Interviewer: The site centres on a lysine at the end of a helix, which the binder meets at both backbone and side chain. It belongs to the putative DNA replication protein DnaD, and the binder is a nanobody, numbered sequentially along its chain.

Target: MTEGKVNRSMSVIKNLIEQLNDSEEAIGFPKSLLKNYIKIGIKPNEWSLYCLIETLQKEGKEVPHQSELAEMLDMSTRNVQVMIADLKNKGLLETKVIKRENRTIYNFKPMIDMANRYEQLTS

Starting nanobody: QVQLQESGGGLVQAGGSLRLSCAASGRSPIILAVGWFRQAPGKEREFVATVNTLGGHKVYADFVKGRFTLSRDNAKNMVYLQMNSLKPEDTAVYYCGAGERLDNIFDPGSYDYWGQGTQVTVSS

Predicted complex (target, then binder):
């Protein structure tokens, strides 16, 4: 049971690494966000969630359901839900549910804007 | 150290309005959250409303949503709480809190600096 779950997580990580190694699909993260995410209230696990979701969205891929995100991150579905709610309550994330397609679009512009503002205040 | 001073409390009839002010002074670390909490006698300090200072995002407790409005004047380092349609159950000491991080914004323990409080009394 534990070994099976570890193998799935490693397979998800390997698939992500392969996507990132595709020749013309390098994904960059804003430097201000990377430097300041803890300070503006993004927890390390929430940073991992951001990296995963934003990479998928920038590559034009549909973000999987929260249970699949949880599997990719080796977390419970409830834990992923709590992380998303925490980011939304802090004004760091906006979401739009598209009910006809049963999927969610994640807008991370708010956290990037806040990181940029924090950088300006501390420069 | 940040120094916070609340003002604007007082006695008001039910249905009335008050505007609370929170003035910040002193040497400022970067403050990311400014919130209002209240404490009635014998009760724990209770979340009322908070604002994220970087983006201006505001969150209100369910019991005050629609009646209270946060606003800020950054030039004066002021945060205001406009309280309308006041009820006797709003009677409490209101505290302004400021936090250097956006941790658990509903938890008073996540705020690093506090004012002395201002009494709000709503009579029936």
């Amino acid at each position: 049971m534990t070994e099976g779950k570890v193998n799935r997580s490693m397979s998800v990580i390997k698939n992500l690494i392969e996507q990132l190694n595709d020749s013309e699909e390098a994904i960059g993260f804003p430097k201000s966000l990377l430097k300041n995410y803890i300070k503006i209230g993004i927890k390390p696990n929430e940073w991992s969630l951001y990296c995963l979701i934003e990479t998928l969205q920038k590559e034009g891929k549909e973000v999987p359901h929260q249970s699949e995100l949880a599997e990719m991150l080796d977390m419970s579905t409830r834990n992923v839900q709590v992380m998303i709610a925490d980011l939304k309550n802090k004004g760091l994330l906006e979401t739009k549910v598209i009910k006809r397609e049963n999927r969610t679009i994640y807008n991370f512009k708010p956290m990037i804007d806040m990181a940029n503002r924090y950088e300006q205040l501390t420069s | 150290q940040v120094q916070l001073q609340e003002s604007g409390g007082g006695l008001v009839q039910a249905g009335g309005s008050l505007r609370l002010s929170c003035a910040a002074s002193g040497r400022s670390p970067i403050i990311l959250a400014v919130g209002w909490f209240r404490q009635a006698p014998g009760k724990e300090r209770e979340f009322v409303a908070t604002v994220n200072t970087l983006g201006g995002h505001k969150v209100y407790a369910d019991f005050v949503k629609g009646r209270f409005t946060l606003s800020r004047d950054n030039a004066k380092n002021m945060v205001y709480l406009q309280m309308n349609s006041l009820k006797p159950e709003d009677t409490a000491v209101y505290y302004c809190g400021a936090g250097e991080r956006l941790d658990n914004i509903f938890d008073p323990g996540s705020y690093d600096y506090w004012g002395q409080g201002t009494q709000v009394t709503v009579s029936s």

How do they fit together?

Designer: All structures and binding effects here are computed, not measured, and may be mistaken. That lysine is the target's K90, and the nanobody's N52 and L102 hydrogen-bond to it. The nanobody's I30, L32 and L54 cover a hydrophobic patch formed by the target's I40, M114, Y118 and L121. Each candidate is compared with the parent, the leading design at that point.

Interviewer: Say we put I30->S in CDR1 and G55->I in CDR2. Gain, loss, or no real change?

Designer: A large predicted loss. In the parent, I30 rests against the target's Y118 and L121, while G55 grazes M114 and R117. Serine offers less hydrophobic surface and isoleucine needs more room, but the candidate has no reliable placement, and either mutation could be responsible.

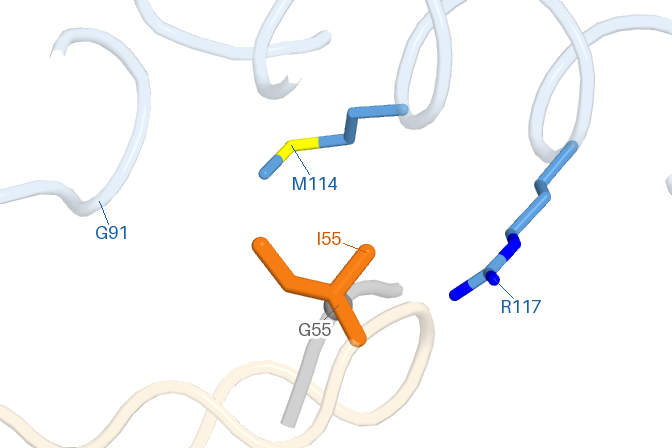
G55->I near the target's G91, M114 and R117, with the old side chain gray, the new one orange and target residues blue. The close-ups each come from a single predicted structure, whose polar contacts are dashed; the text follows the consensus of the predictions, so the two can differ.

Interviewer: Does the H57->G variant, in CDR2, still hold onto the target as well as before?

Designer: No, it is predicted to hold far less well. The histidine lies against the target's G91, whose backbone is exposed for lack of a side chain. Removing the ring probably leaves that surface uncovered, and no convincing complex emerges.

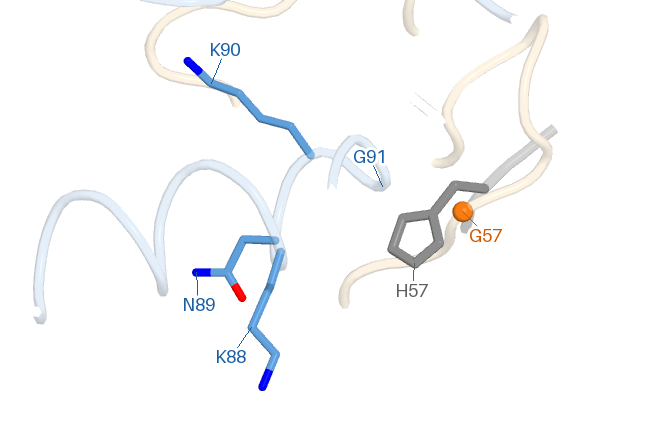
H57->G beside the target's K88, N89, K90 and G91.

Interviewer: What verdict would you give R101->K with D107->R, both in CDR3?

Designer: Favourable; predicted binding goes up. R101 only brushes the target's K39, and neither new side chain makes a lasting contact. Elsewhere, the nanobody's H57 gains a hydrogen bond to the backbone of K88. The effect may be indirect, and I can't divide the credit. This candidate becomes the parent.

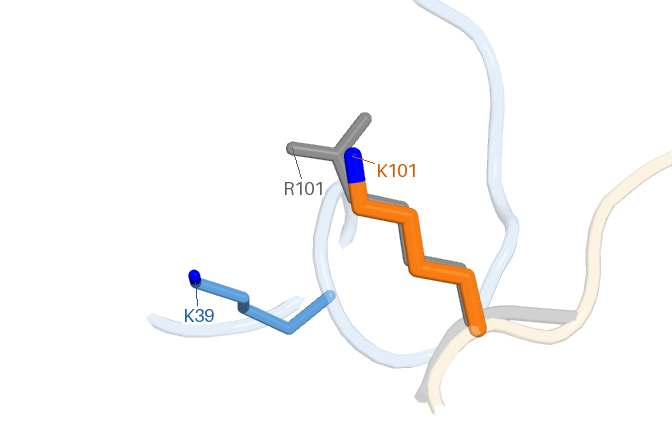
R101->K near the target's K39.

Interviewer: Rate L102->F, in CDR3, as a modification.

Designer: Very harmful, the prediction says. The leucine nestles against the target's I40 while its backbone hydrogen-bonds to K90. Phenylalanine is also hydrophobic, but its broad, rigid ring may not fit where that backbone must sit. The candidate finds no dependable binding position.

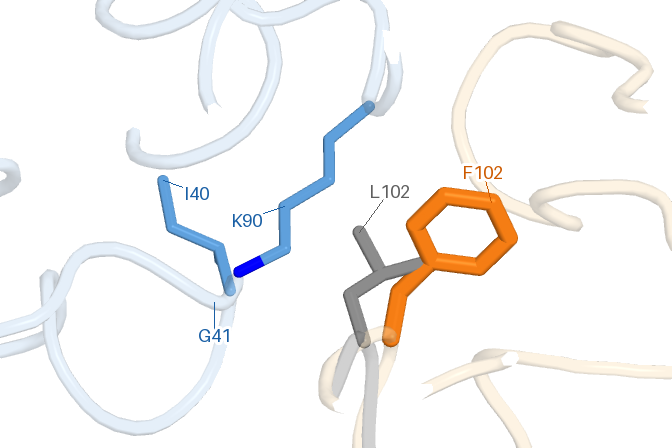
L102->F among the target's I40, G41 and K90.

Interviewer: Suppose we introduce N52->T in CDR2. Which way does binding move?

Designer: Sharply down, as modelled. The asparagine hydrogen-bonds to the backbone of the target's K90 and touches M114. Threonine can form hydrogen bonds too, but it is shorter and branched, so it may not reach. How this candidate would sit is unresolved.

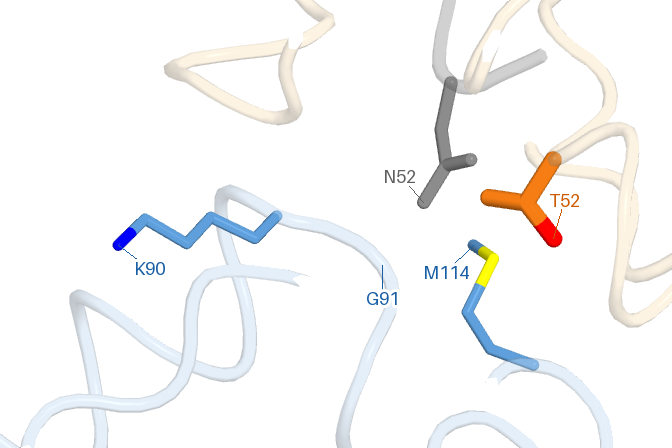
N52->T near the target's K90, G91 and M114.

Interviewer: With I30->F in CDR1 and D103->Q in CDR3, does the nanobody hold on as well?

Designer: No, its predicted hold is much weaker. In this parent, I30 leans on the target's L121, and D103 sits at the fringe of K43 and K90. One mutation adds bulk and the other removes a negative charge near lysines. Without a trustworthy complex, I can't tell which matters.

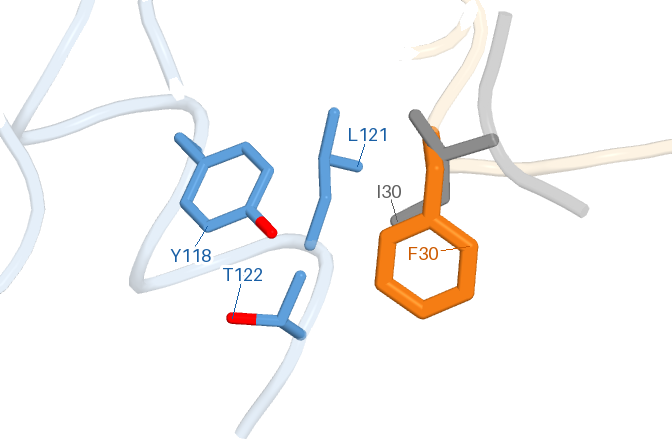
I30->F beside the target's Y118, L121 and T122.

Interviewer: Your verdict on L102->F with I105->V, both in CDR3?

Designer: Strongly unfavourable in the prediction. The parent's I105 touches the target's N89, and valine trims that side chain. The candidate has no settled placement, but neither does L102->F alone, so this says little about valine except that it offers no rescue.

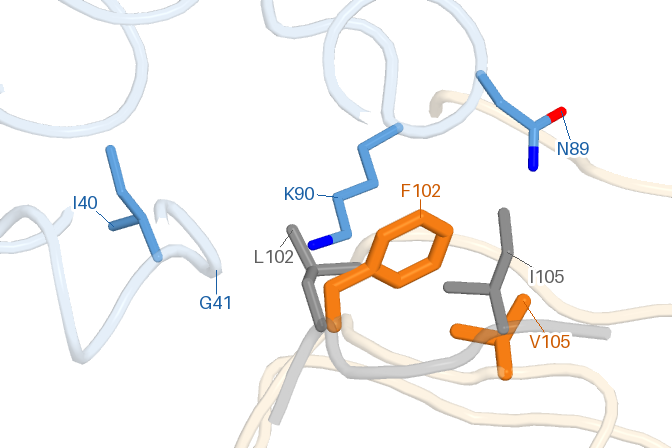
L102->F and I105->V with the target's I40, G41, N89 and K90.

Interviewer: How do you rate L102->F paired with its CDR3 neighbour N104->Q?

Designer: Most likely very harmful, going by the prediction. N104 only skims the target's K43, and glutamine keeps the amide while lengthening its reach. The complex is again uncertain, and losing the leucine's fit against I40 could be explanation enough.

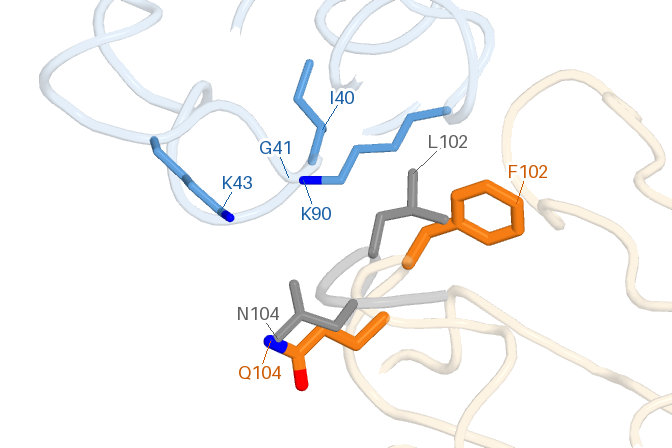
L102->F and N104->Q with the target's I40, G41, K43 and K90.

Interviewer: Say we engineer L54->F into CDR2. Gain, loss, or neither?

Designer: A predicted gain. The leucine contacts the target's M114, R117 and Y118, with a backbone hydrogen bond to R117. Phenylalanine gives up that bond and Y118, keeps against M114 and R117, and reaches L121. This helix face seems to have room for a ring.

Elsewhere, the nanobody's L32 picks up M114 and K101 settles against K39. L102 trades its packing against I40 for a backbone-to-backbone hydrogen bond with it, and H57 loses touch with K90. This is the new parent.

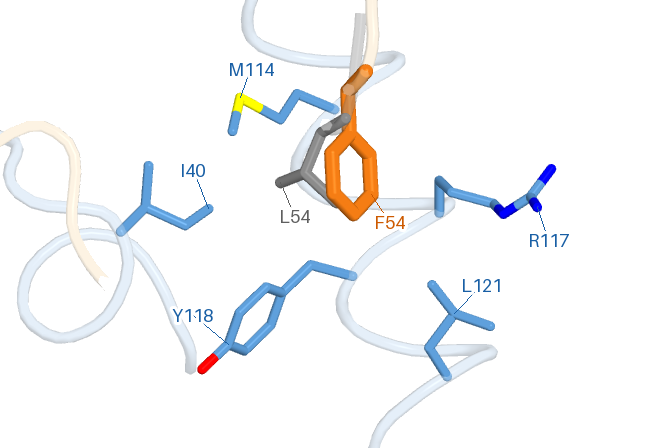
L54->F with the target's I40, M114, R117, Y118 and L121.

Interviewer: Does the D103->G variant, in CDR3, keep its hold?

Designer: Yes, about as well, by prediction. The aspartate only grazes the target's I40, G41 and K90, and glycine still grazes K90. The nanobody's N52 slips from M114 and I105 from K90, at little apparent cost. The acid looks dispensable here, but the parent stays.

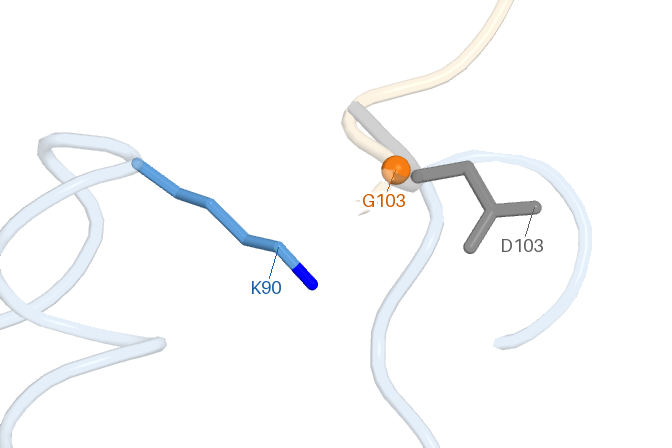
D103->G near the target's K90.

Interviewer: What verdict for G109->E with S110->G, further along CDR3?

Designer: Favourable; computed binding rises. Neither position makes a persistent contact before or after, so the contacts don't explain it. Shifting the glycine might alter the loop's preferred shape, but that is conjecture. Both mutations carry forward.

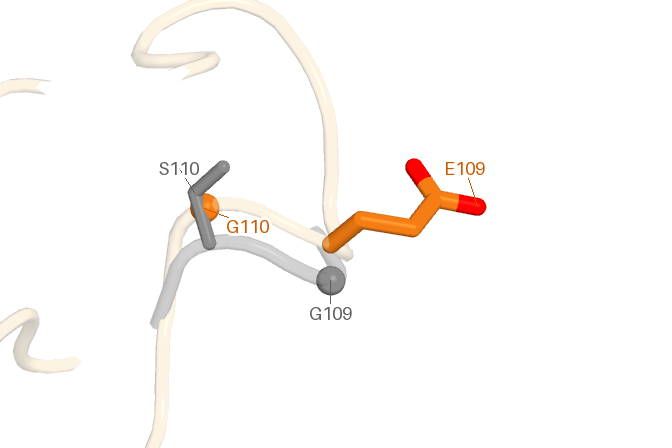
G109->E and S110->G, with no target residue close enough to be drawn.

Interviewer: Rate D103->V together with I105->Y in CDR3.

Designer: Very harmful, as predicted here. In the current parent, D103 forms a salt bridge with the target's K43, and I105 lies against N89 and K90. Valine cannot pair with a lysine's charge, and tyrosine is much bulkier than isoleucine. No credible complex results, and since glycine was tolerated at 103, I wouldn't assume the lost charge is the cause.

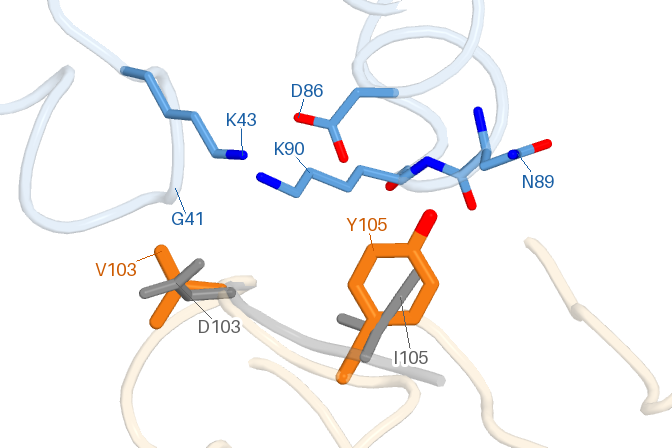
D103->V and I105->Y with the target's G41, K43, D86, N89 and K90.

Interviewer: Suppose we make K101->W in CDR3. Gain, loss, or no real change?

Designer: A large modelled loss. The lysine runs along the target's K39 and G41, whereas tryptophan lies against I38 and K39. There are new contacts: the nanobody's F54 reaches Y118, L102 touches I40, and D103 forms a salt bridge with K90. But L102 loses its backbone hydrogen bond with I40. The bulky ring may displace the loop at a cost those additions don't repay.

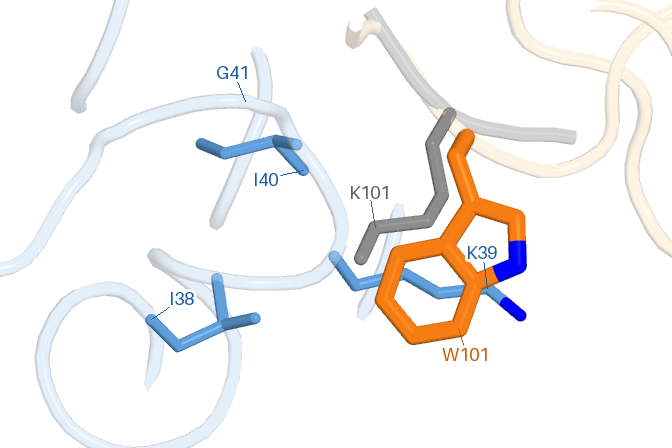
K101->W beside the target's I38, K39, I40 and G41.

Interviewer: Does H57->S, in CDR2, hold the target as well as the parent?

Designer: No, far less well in the prediction. By now the histidine hydrogen-bonds to the backbones of the target's K88 and N89 as well as covering G91. Serine loses those bonds and hardly reaches G91. Taken with the glycine result, this suggests the position needs the ring's size and reach.

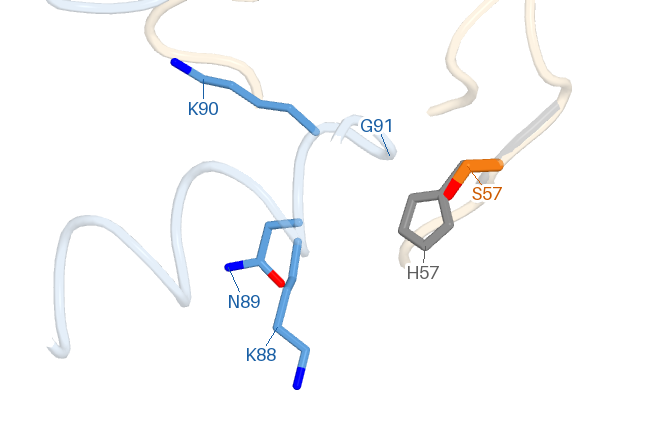
H57->S beside the target's K88, N89, K90 and G91.

Interviewer: And your verdict on L32->P in CDR1 with N52->T in CDR2?

Designer: Very unfavourable; predicted binding drops steeply. L32 spans the target's I40, M114 and Y118, and proline would shorten that reach and constrain the backbone. The candidate can't be placed with confidence. Still, N52->T alone, which removes the amide bonding to K90, already does that, so proline's share is unknown.

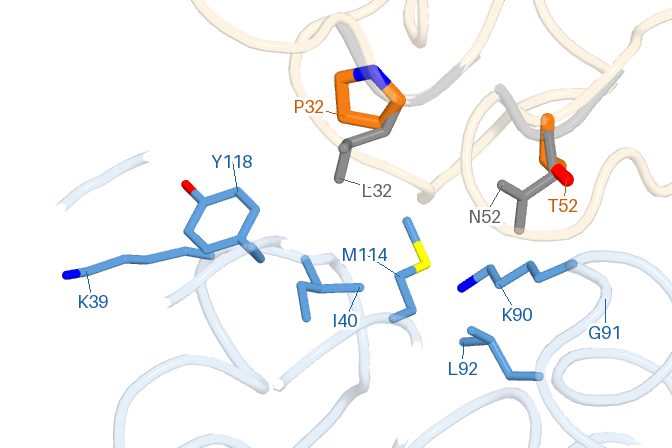
L32->P and N52->T laid onto the earlier design's pose, near the target's I40, K90, M114 and Y118.

Interviewer: How would you rate L32->F in CDR1 with F106->D in CDR3?

Designer: Harmful, most likely, with a plain drop in predicted binding. Phenylalanine at 32 keeps the leucine's partners, the target's I40, M114 and Y118. Aspartate at 106 loses the ring's contact with N89, and the nanobody's K101 comes away from K39. The missing ring is a plausible cause, though neither mutation is seen alone.

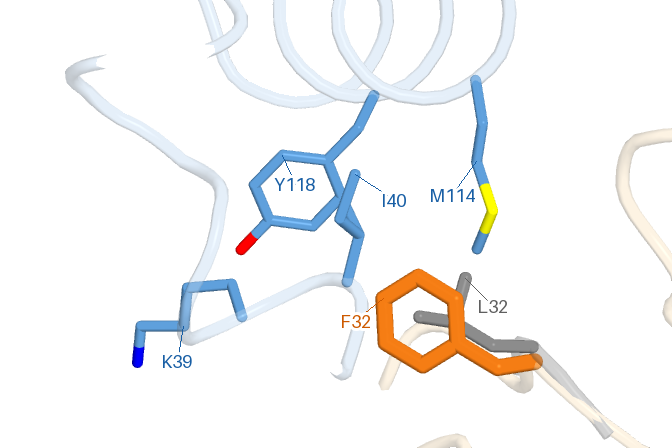
L32->F with the target's K39, I40, M114 and Y118.

Interviewer: Say we put G55->T into CDR2. Which way does it go?

Designer: A gain in computed binding. Glycine has no lasting contact in this parent, while threonine lightly meets the target's G91 and P110. The nanobody's F54 also gains Y118, and L102 rests against I40 again. Threonine may steady the loop, and the earlier isoleucine here came with I30->S, so it doesn't contradict that. This candidate becomes the parent.

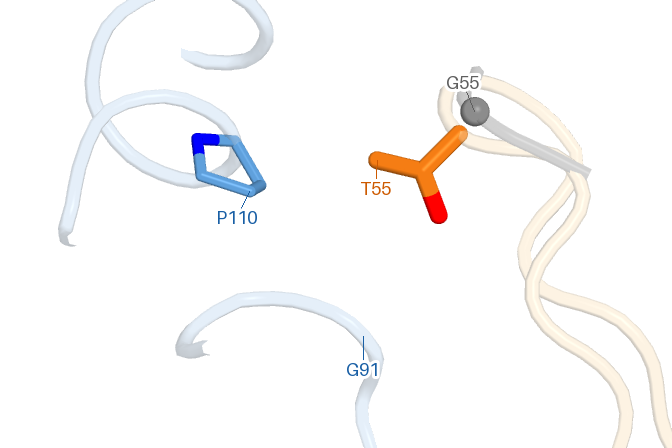
G55->T near the target's G91 and P110.

Interviewer: With I105->Y alone in CDR3, is the hold as good as before?

Designer: No, it is predicted to be far weaker. Isoleucine sits against the target's K90, and tyrosine touches both K90 and N89. However, the nanobody's K101 leaves K39 and G41, and L102 loses its backbone hydrogen bond with I40. As with K101->W, a big ring seems to pull CDR3 out of position. The parent stays.

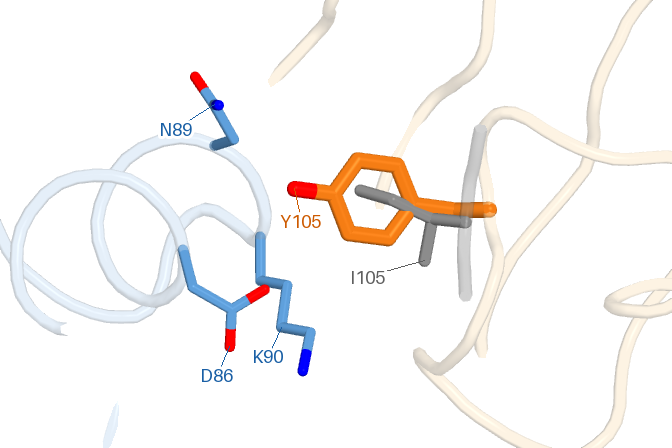
I105->Y beside the target's D86, N89 and K90.

Interviewer: Which design comes out best overall?

Designer: The one carrying L54->F, G55->T, R101->K, D107->R, G109->E and S110->G. It is predicted to bind far better than the start, with a confidently modelled interface.

Final nanobody: QVQLQESGGGLVQAGGSLRLSCAASGRSPIILAVGWFRQAPGKEREFVATVNTFTGHKVYADFVKGRFTLSRDNAKNMVYLQMNSLKPEDTAVYYCGAGEKLDNIFRPEGYDYWGQGTQVTVSS

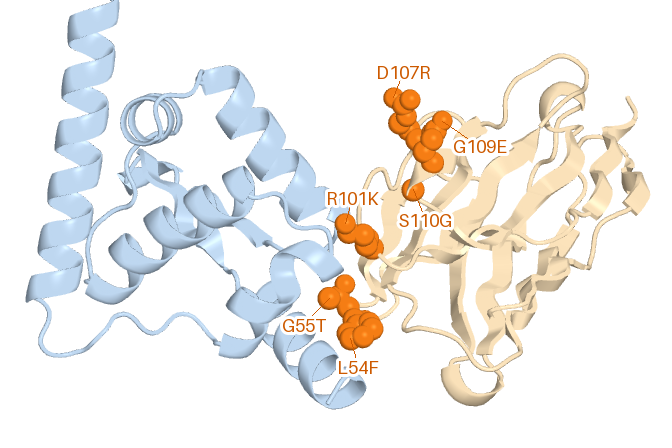
The whole final complex, with the target pale blue, the nanobody pale orange and side chains that differ from the start as orange spheres.

Interviewer: So what does this target want from a binder?

Designer: The predictions favour hydrophobic cover over the target's I40, M114, Y118 and L121, supplied by the nanobody's I30, L32 and an aromatic ring at 54, with threonine next door at 55. Along the target's backbone from K88 to K90, they favour polar side chains with enough reach: asparagine at 52 and histidine at 57.

In CDR3 they favour leucine at 102, fitting among the target's I40, K90, L92 and M114 and hydrogen-bonding through its backbone to I40 and K90. Around it go a slender lysine at 101, isoleucine at 105 and probably a ring at 106 against N89, while 103 can do without its acid. They argue against shortening 52 or 57, and against large aromatics at 101, 102 or 105, even when those add contacts.